Scientist: The target is a bacterial DNA repair protein: MNSLKYKGYIARIDFDPEDEIFVGRVVGIKDIIGFHGESAKELRQAFEEAVDHYLASCKELNIKPQKSFSGKFVIRLSPEIHEKVALAAAETHKSLNSWIEDVLRTHVKVT

The starting antibody Fv, with heavy (HC) and light (LC) chains each numbered sequentially, is: VH: EVQLVESGGDLVKPGGSLKLSCAASGFTFKKYYMSWVRQTPDKRLEWVATIRSGRGRTYYPDSVKGRFTISRDNAKNTLYLQMSSLKSEDSAMYYCARLYYYYSIYFDYWGQGTLVTVSA VL: DIVMTQSPSSLTVTAGEKVTMSCTSSQSLYYYFWGVNLLTWYQQKPGQPPKVLIYWASTRYSGVPDRFTGSGSGTDFTLTISSVQAEDLAVYYCQNTKGRRTTFGGGTKLELK

Computed backbone of the complex, before any changes:
Amino acid sequence: MNSLKYKGYIARIDFDPEDEIFVGRVVGIKDIIGFHGESAKELRQAFEEAVDHYLASCKELNIKPQKSFSGKFVIRLSPEIHEKVALAAAETHKSLNSWIEDVLRTHVKVT
Amino acid sequence: EVQLVESGGDLVKPGGSLKLSCAASGFTFKKYYMSWVRQTPDKRLEWVATIRSGRGRTYYPDSVKGRFTISRDNAKNTLYLQMSSLKSEDSAMYYCARLYYYYSIYFDYWGQGTLVTVSA
Amino acid sequence: DIVMTQSPSSLTVTAGEKVTMSCTSSQSLYYYFWGVNLLTWYQQKPGQPPKVLIYWASTRYSGVPDRFTGSGSGTDFTLTISSVQAEDLAVYYCQNTKGRRTTFGGGTKLELK
């Protein structure tokens, strides 16, 4: 089974053989957002309800909801590669971030 | 700020029916799972019913399955428990409770309760 | 259903003493996929509904004083009150929250001498 996605959240899914149910957990955040269902349809519904509940509880507590992926991370490059990437971005009239994202886009495959 | 106010508890005869209500305020009711939990005269707590926020799927223990129906009206922020075929062992204080998180089902807010007495 | 057993059924202590009470479950409440124990503690003061104290065995609910500590894992859990105060007079319940069929322990009544 592939991942489930809803309102920018992604869930990992597993089968619990002791209770004979499907279980899920939102990934990419520190909070634990879990859910379960006895069928694929129930599991998807439970996932959406769990995310909606999480967002509502954050609003009630005046807390900014965590996001699975912010689009920000830090990489460390050799000085040589850093220079070459900066020059390549400049040659194409792109920001460093835009140039890197374009390259990454051609290398990531969604399955 | 979160408030849950139950009503509709009464004295009824065995085999009778009763409908409990719980008025909710101070939170986004439609986004929360809700439950009924009862406390019997010997002070034991027993989960009675749960309803999901979304499509209103419901869950019951065997002791009340087929006799009790939990429902909700998200426009009125109200939770209901329809009880039928009441037995003396159904006598209890009935609490409306809000669930915090879906698989770790604990009740973070409880109402004050409404008393149901079933006696001949 | 998972059977929850609490002991002792009642305790009488002097204010300021340390109190420990036990909750055991007929099955493990540890959930590997989430990495937590699905066990909750409630406090019920006389004439009041229950209030949540601790969830996931050891995480205090917002506003709960530091003197309340939950511990244990698997099937054996403990609630500790490090220095009992007068307002702690209550019945304490544990609850398993594993799966869809939650069950409660029979309670431990805490009384002050």

Colleague: All structures and outcomes here are computed predictions, untested by experiment.

Scientist: What happens with HC Y103F and LC K98R?

Colleague: The pair is predicted to strengthen binding and becomes the parent sequence, on which further changes build. LC K98 only grazes the target's E18 and D19, whereas arginine forms salt bridges with both and with D16. Its broad charged group probably suits this acidic cluster. HC 103 meanwhile moves from target V23 to H36, so either change could contribute.

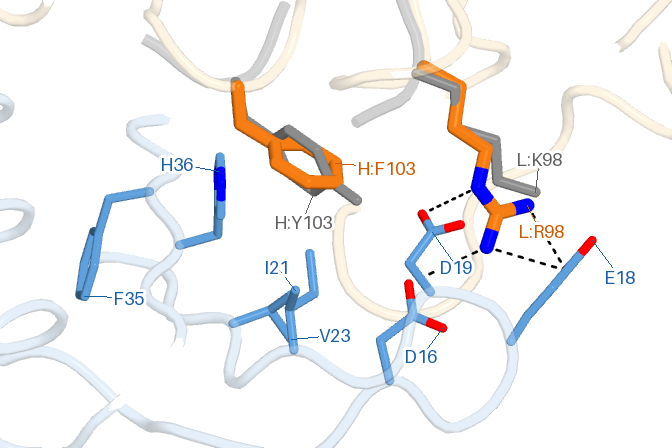
HC Y103F and LC K98R near target D16, E18, D19, V23 and H36, with old side chains gray, new ones orange and target residues blue. Here and below, any dashes link polar atoms that lie close in one sampled model; the text goes by what most predictions agree on, which may be fewer bonds.

Scientist: And HC Y32L with LC Q27Y and LC R98K?

Colleague: Computed binding goes down, so the parent sequence stays. HC 32 loses its packing against target H53 and its hydrogen bond to E60, and LC 98 loses its salt bridges. LC Y27 finds no lasting partner, while HC K31 releases target D52.

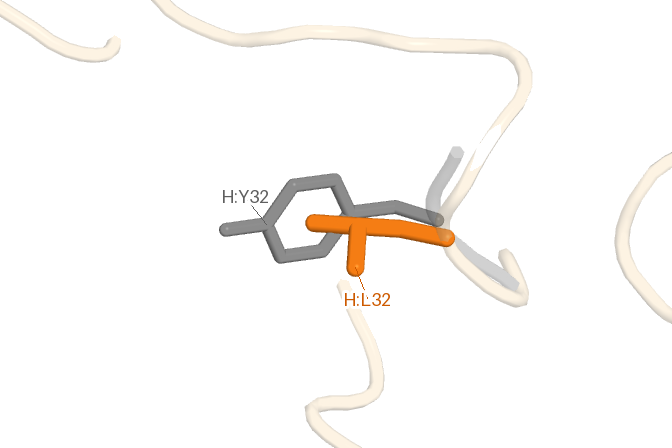
HC Y32L, with the old binder overlaid on the new pose and no target residue close enough to draw.

Scientist: What about HC Y32H with HC S53H?

Colleague: That step scores below the parent sequence. HC H32 keeps neither of tyrosine's contacts, and the new HC histidine at 53 rests against target E38. The binder shifts, gaining some contacts but breaking the bonds from HC K31 and HC Y33 to target D52 and E49.

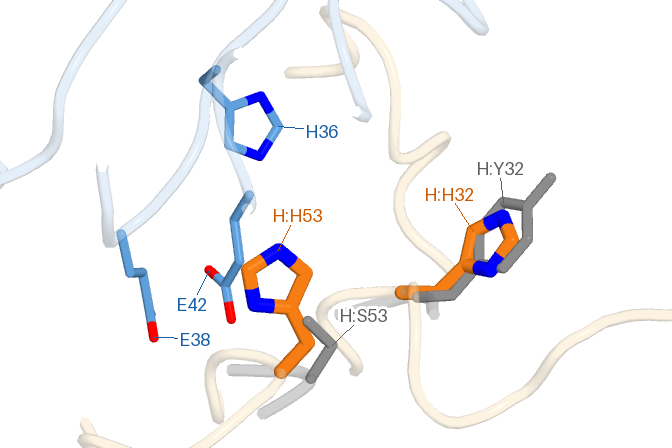
HC Y32H and HC S53H with target H36, E38 and E42, the old binder overlaid on the new pose.

Scientist: How does HC S53A fare alone?

Colleague: It is predicted to weaken binding. Both side chains only brush target E49, but neighboring HC G54 loses its backbone hydrogen bond to that glutamate. Serine may help hold the loop in shape.

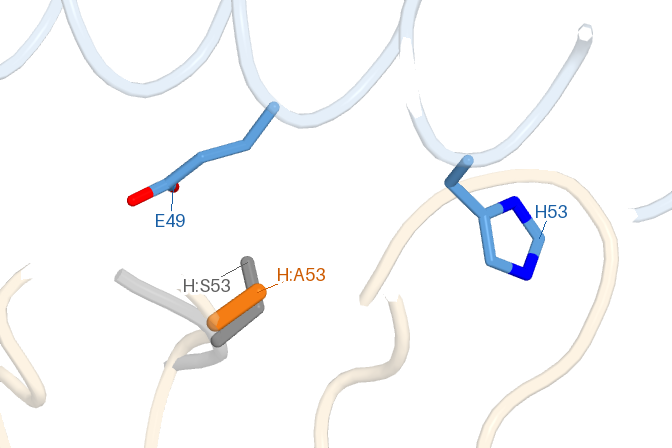
HC S53A beside target E49 and H53.

Scientist: What do HC Y32F and HC Y33R do?

Colleague: Together they score below the parent sequence. HC F32 still lies against target H53 but lacks the hydroxyl that bonds to E60. HC R33 makes a salt bridge with target E49 in place of tyrosine's packing and hydrogen bond. Apparently, matching charge cannot make up for what the tyrosines supply.

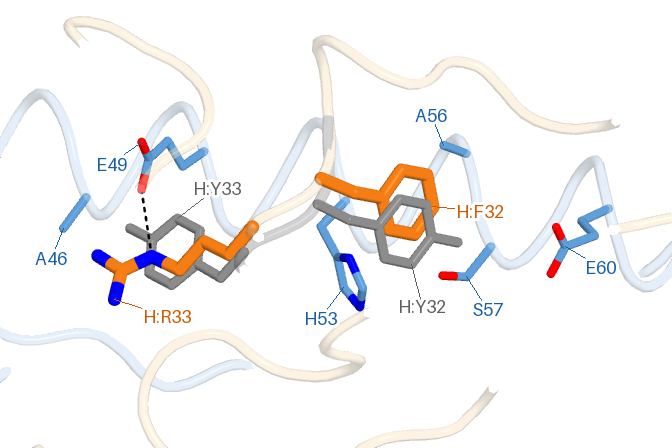
HC Y32F and HC Y33R near target E49, H53 and E60.

Scientist: How about HC F27N, LC F33Q and LC G35Y?

Colleague: Computed binding goes down. LC F33 spreads across the target's strands, covering R12 to D14 and V23 to R25, while glutamine keeps only V23. The other changed positions hardly reach the target before or after. HC K31 also loses target D52, so the cause is not isolated.

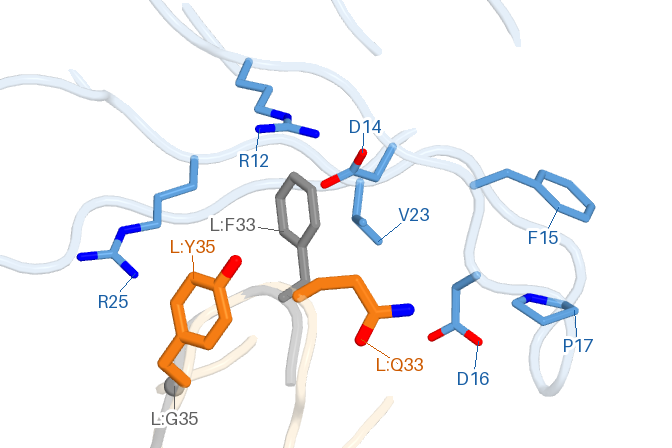
LC F33Q and LC G35Y near target R12, D14, V23 and R25.

Scientist: And LC Y31F?

Colleague: Predicted binding is about unchanged, and tyrosine stays. Its hydrogen bond and packing with target D16 give way to nonpolar contact with V23, seemingly an even trade.

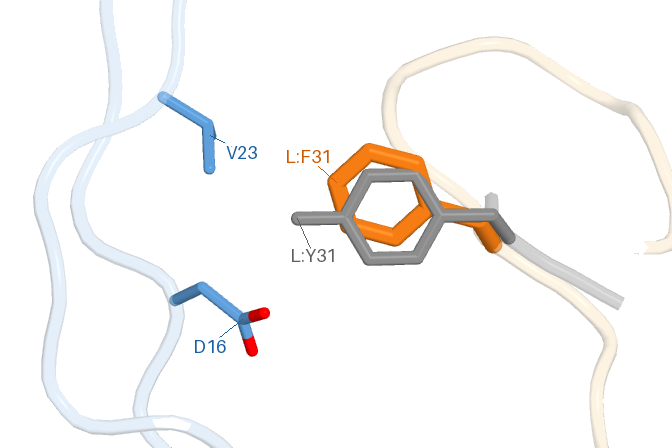
LC Y31F with target D16 and V23.

Scientist: What comes of LC R98F?

Colleague: This change is predicted to weaken binding. The ring leans on target D19 but cannot form arginine's salt bridges, which suggests that this acidic patch favors a positive partner over bulk. Elsewhere, HC Y59 loses its hydrogen bond to target E42.

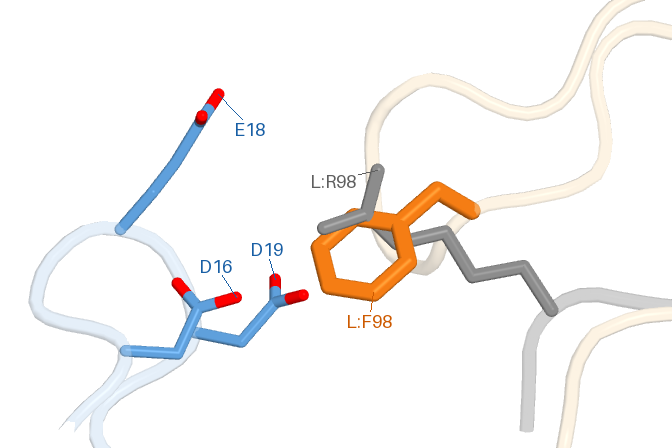
LC R98F beside target D16, E18 and D19.

Scientist: What about HC R52K, HC Y101V and LC R100Y?

Colleague: The combination scores below the parent sequence. HC 52 keeps its salt bridge to target E42 but swaps E49 for E38, while LC 100 loses its own bridge to E38. HC V101 scarcely reaches the target. The binder moves, pulling HC K31 and HC Y32 off target D52 and H53.

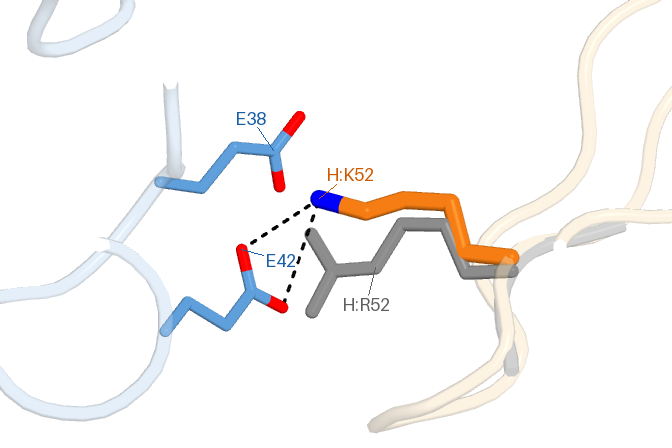
HC R52K near target E38 and E42, the old binder overlaid on the new pose.

Scientist: And HC Y33S by itself?

Colleague: Computed binding goes down. Tyrosine both lies against target E49 and hydrogen-bonds to it, whereas serine makes no stable contact. It has a hydroxyl too, but is probably too short to reach the helix.

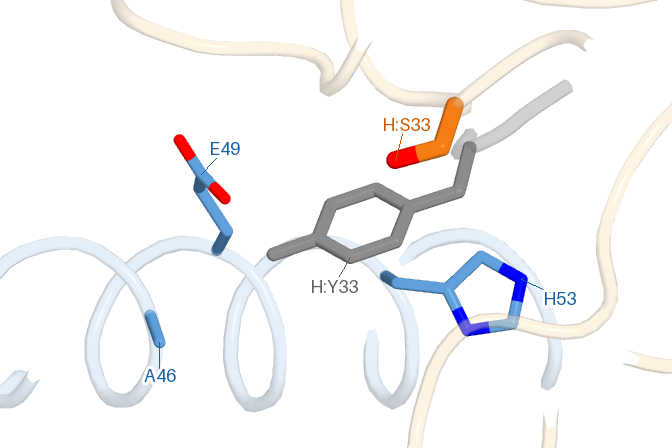
HC Y33S with target A46, E49 and H53.

Scientist: What does HC R57I do?

Colleague: It scores about level with the parent sequence and is not kept. Isoleucine still touches target E42, but arginine's salt bridges to E38 and E42 disappear, as does the bridge from HC R52 to E42. The contacts do not explain why this is tolerated.

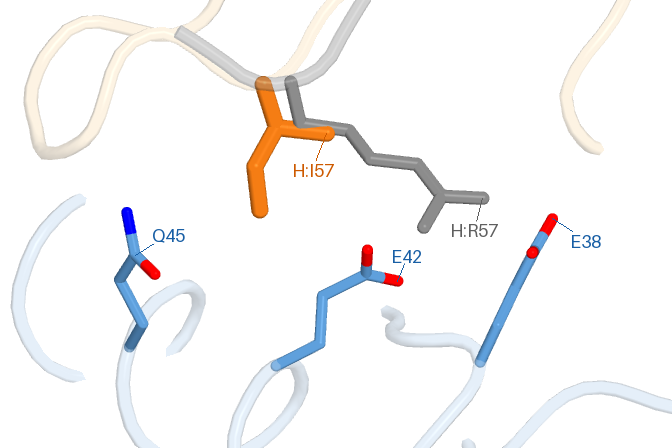
HC R57I near target E38, E42 and Q45.

Scientist: How do HC K31R, HC Y33F and HC Y59T fare?

Colleague: They are predicted to weaken binding. HC 33 and HC 59 lose their hydrogen bonds to target E49 and E42, respectively. The binder shifts, with HC 31 pairing with target E49 instead of D52, and HC R52 and HC G54 lose their bonds to E49.

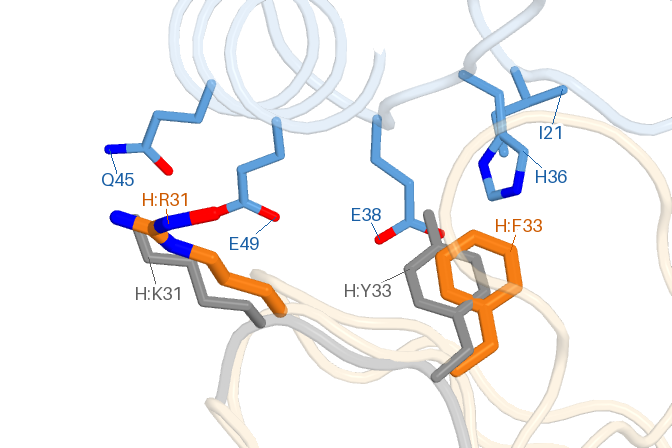
HC K31R and HC Y33F near target I21, E38 and E49, the old binder overlaid on the new pose.

Scientist: And HC R55S?

Colleague: Computed binding goes up, making this the parent sequence. Arginine merely rests against target Q45. Serine keeps that contact and hydrogen-bonds to E49 through both side chain and backbone, perhaps because its small size lets the loop settle closer. HC T28 also gains hydrogen bonds to target E60.

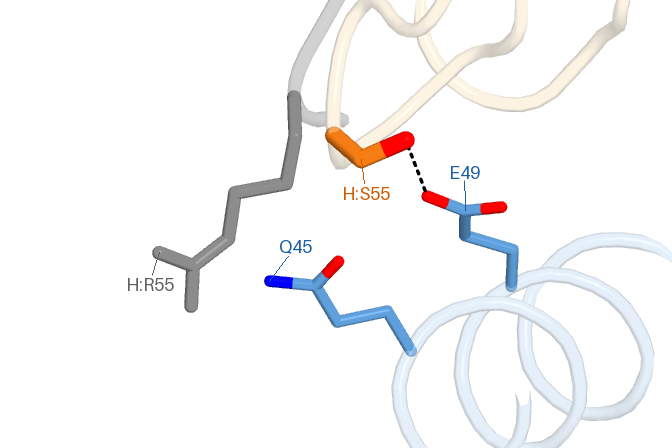
HC R55S beside target Q45 and E49.

Scientist: What about HC Y100M with LC F33T?

Colleague: Predicted binding holds about steady, and neither is carried forward. LC T33 gives up most of the ring's packing, keeping target V23 and adding a backbone hydrogen bond to R12. HC M100 settles against target S57, which tyrosine only skims. The gains and losses may cancel.

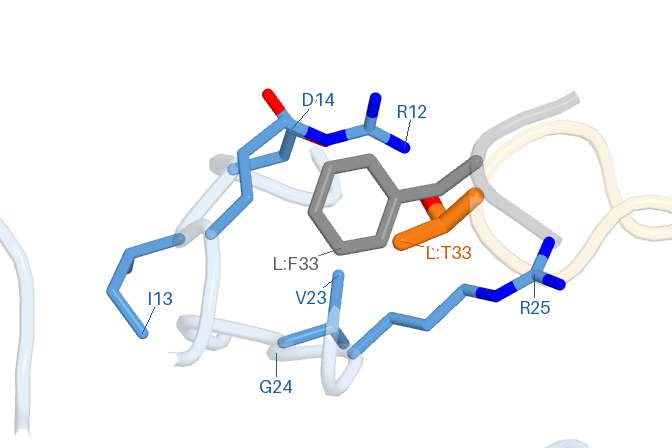
LC F33T with target R12 to D14 and V23 to R25.

Scientist: What happens with HC R57I, HC Y102S and LC W34Y?

Colleague: This step scores above the parent sequence and replaces it. HC 102 trades packing against target I33 and H53 for a hydrogen bond to the backbone of G34. LC Y34 preserves tryptophan's packing and its bond to the target's G24 backbone, and adds one to the F35 backbone. HC 57 again sheds its salt bridges, and HC T28 lets go of target E60. Since HC R57I alone is neutral in an earlier parent sequence, the new bonds to the target's backbone are a plausible, though unisolated, explanation.

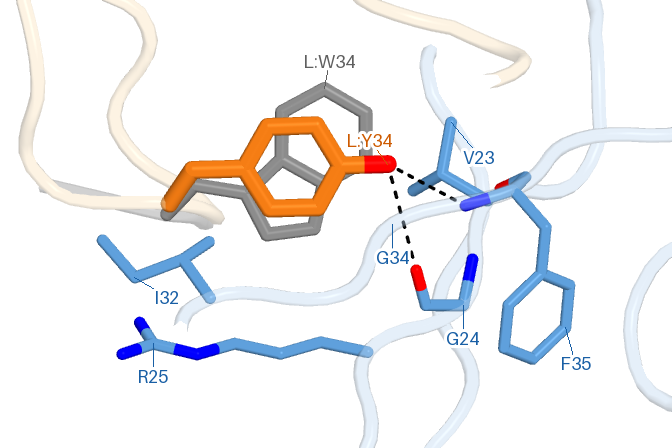
LC W34Y among target G24, R25, I32, G34 and F35.

Scientist: And HC S102P?

Colleague: Computed binding stays much the same, so serine remains. Proline gives up the hydrogen bond to target G34 but sits against I33, and that nonpolar contact may compensate.

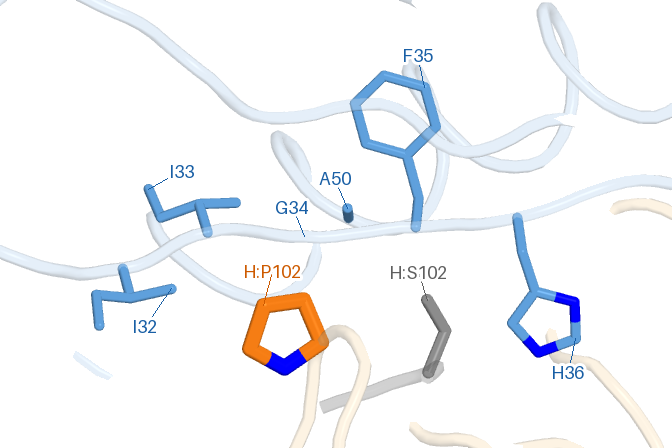
HC S102P near target I33, G34 and A50.

Scientist: How about HC G54T, HC Y101F and HC S102P?

Colleague: They score about even with the parent sequence and are not kept. HC T54 adds a side-chain hydrogen bond to target E49, HC F101 moves from target H53 to I32, I33 and G34, and HC P102 exchanges the G34 bond for contact with target A50. HC Y100 also leaves target H53, so losses seem to offset gains.

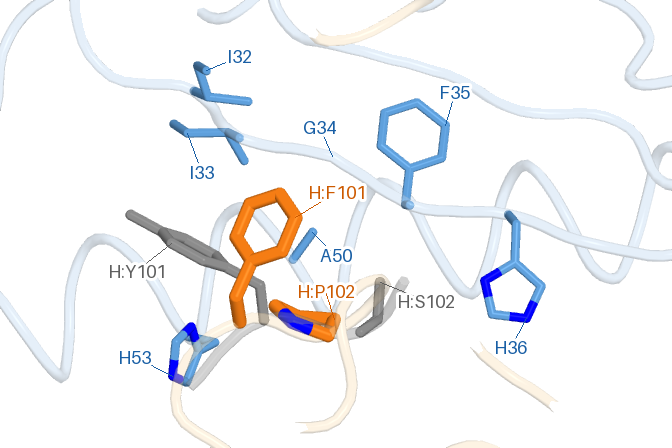
HC Y101F and HC S102P near target I32, I33, G34, A50 and H53.

Scientist: Which design is best overall?

Colleague: The one carrying HC R55S, R57I, Y102S and Y103F, with LC W34Y and K98R. It scores far above the start, and its interface is predicted with confidence.

Its sequence is: VH: EVQLVESGGDLVKPGGSLKLSCAASGFTFKKYYMSWVRQTPDKRLEWVATIRSGSGITYYPDSVKGRFTISRDNAKNTLYLQMSSLKSEDSAMYYCARLYYSFSIYFDYWGQGTLVTVSA VL: DIVMTQSPSSLTVTAGEKVTMSCTSSQSLYYYFYGVNLLTWYQQKPGQPPKVLIYWASTRYSGVPDRFTGSGSGTDFTLTISSVQAEDLAVYYCQNTRGRRTTFGGGTKLELK

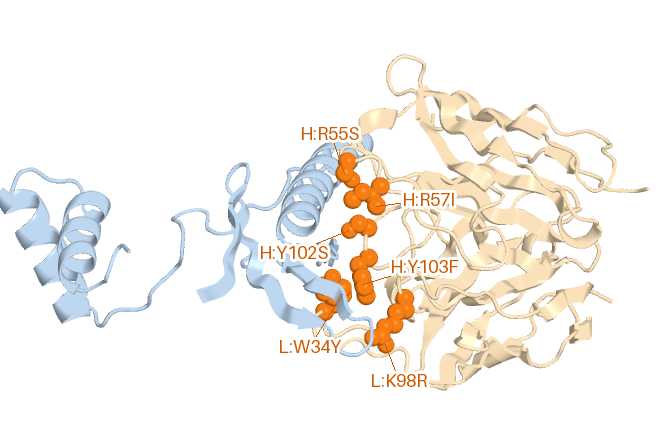
The whole final complex, with the target pale blue, the binder pale orange and side chains that differ from the start as orange spheres.

Scientist: So what does this target want from a binder?

Colleague: The predictions favor arginine at LC 98, facing target D16, E18 and D19. They also retain the positive charges of HC K31, HC R98 and LC R100, opposite target D52, E60 and E38. Around target E49, they favor well-placed hydrogen bonds: tyrosine at HC 33 for reach and serine at HC 55, with HC S53 apparently supporting the loop. HC Y32, HC R52 and HC Y59 look worth keeping, though they are only ever replaced alongside other changes.

On the target's strands, the favored design packs aromatic rings from LC 33, LC 34 and HC 103, and offers hydroxyls to the backbone from LC Y34 and HC S102. LC 31, HC 57 and HC 102 allow some latitude, as may LC 33.

The predictions argue against serine at HC 33, alanine at HC 53, phenylalanine at LC 98, and combinations that pull HC K31 away from target D52. They also caution against choosing arginine simply because the surface is acidic: at HC 55, a small hydrogen-bonding side chain does better.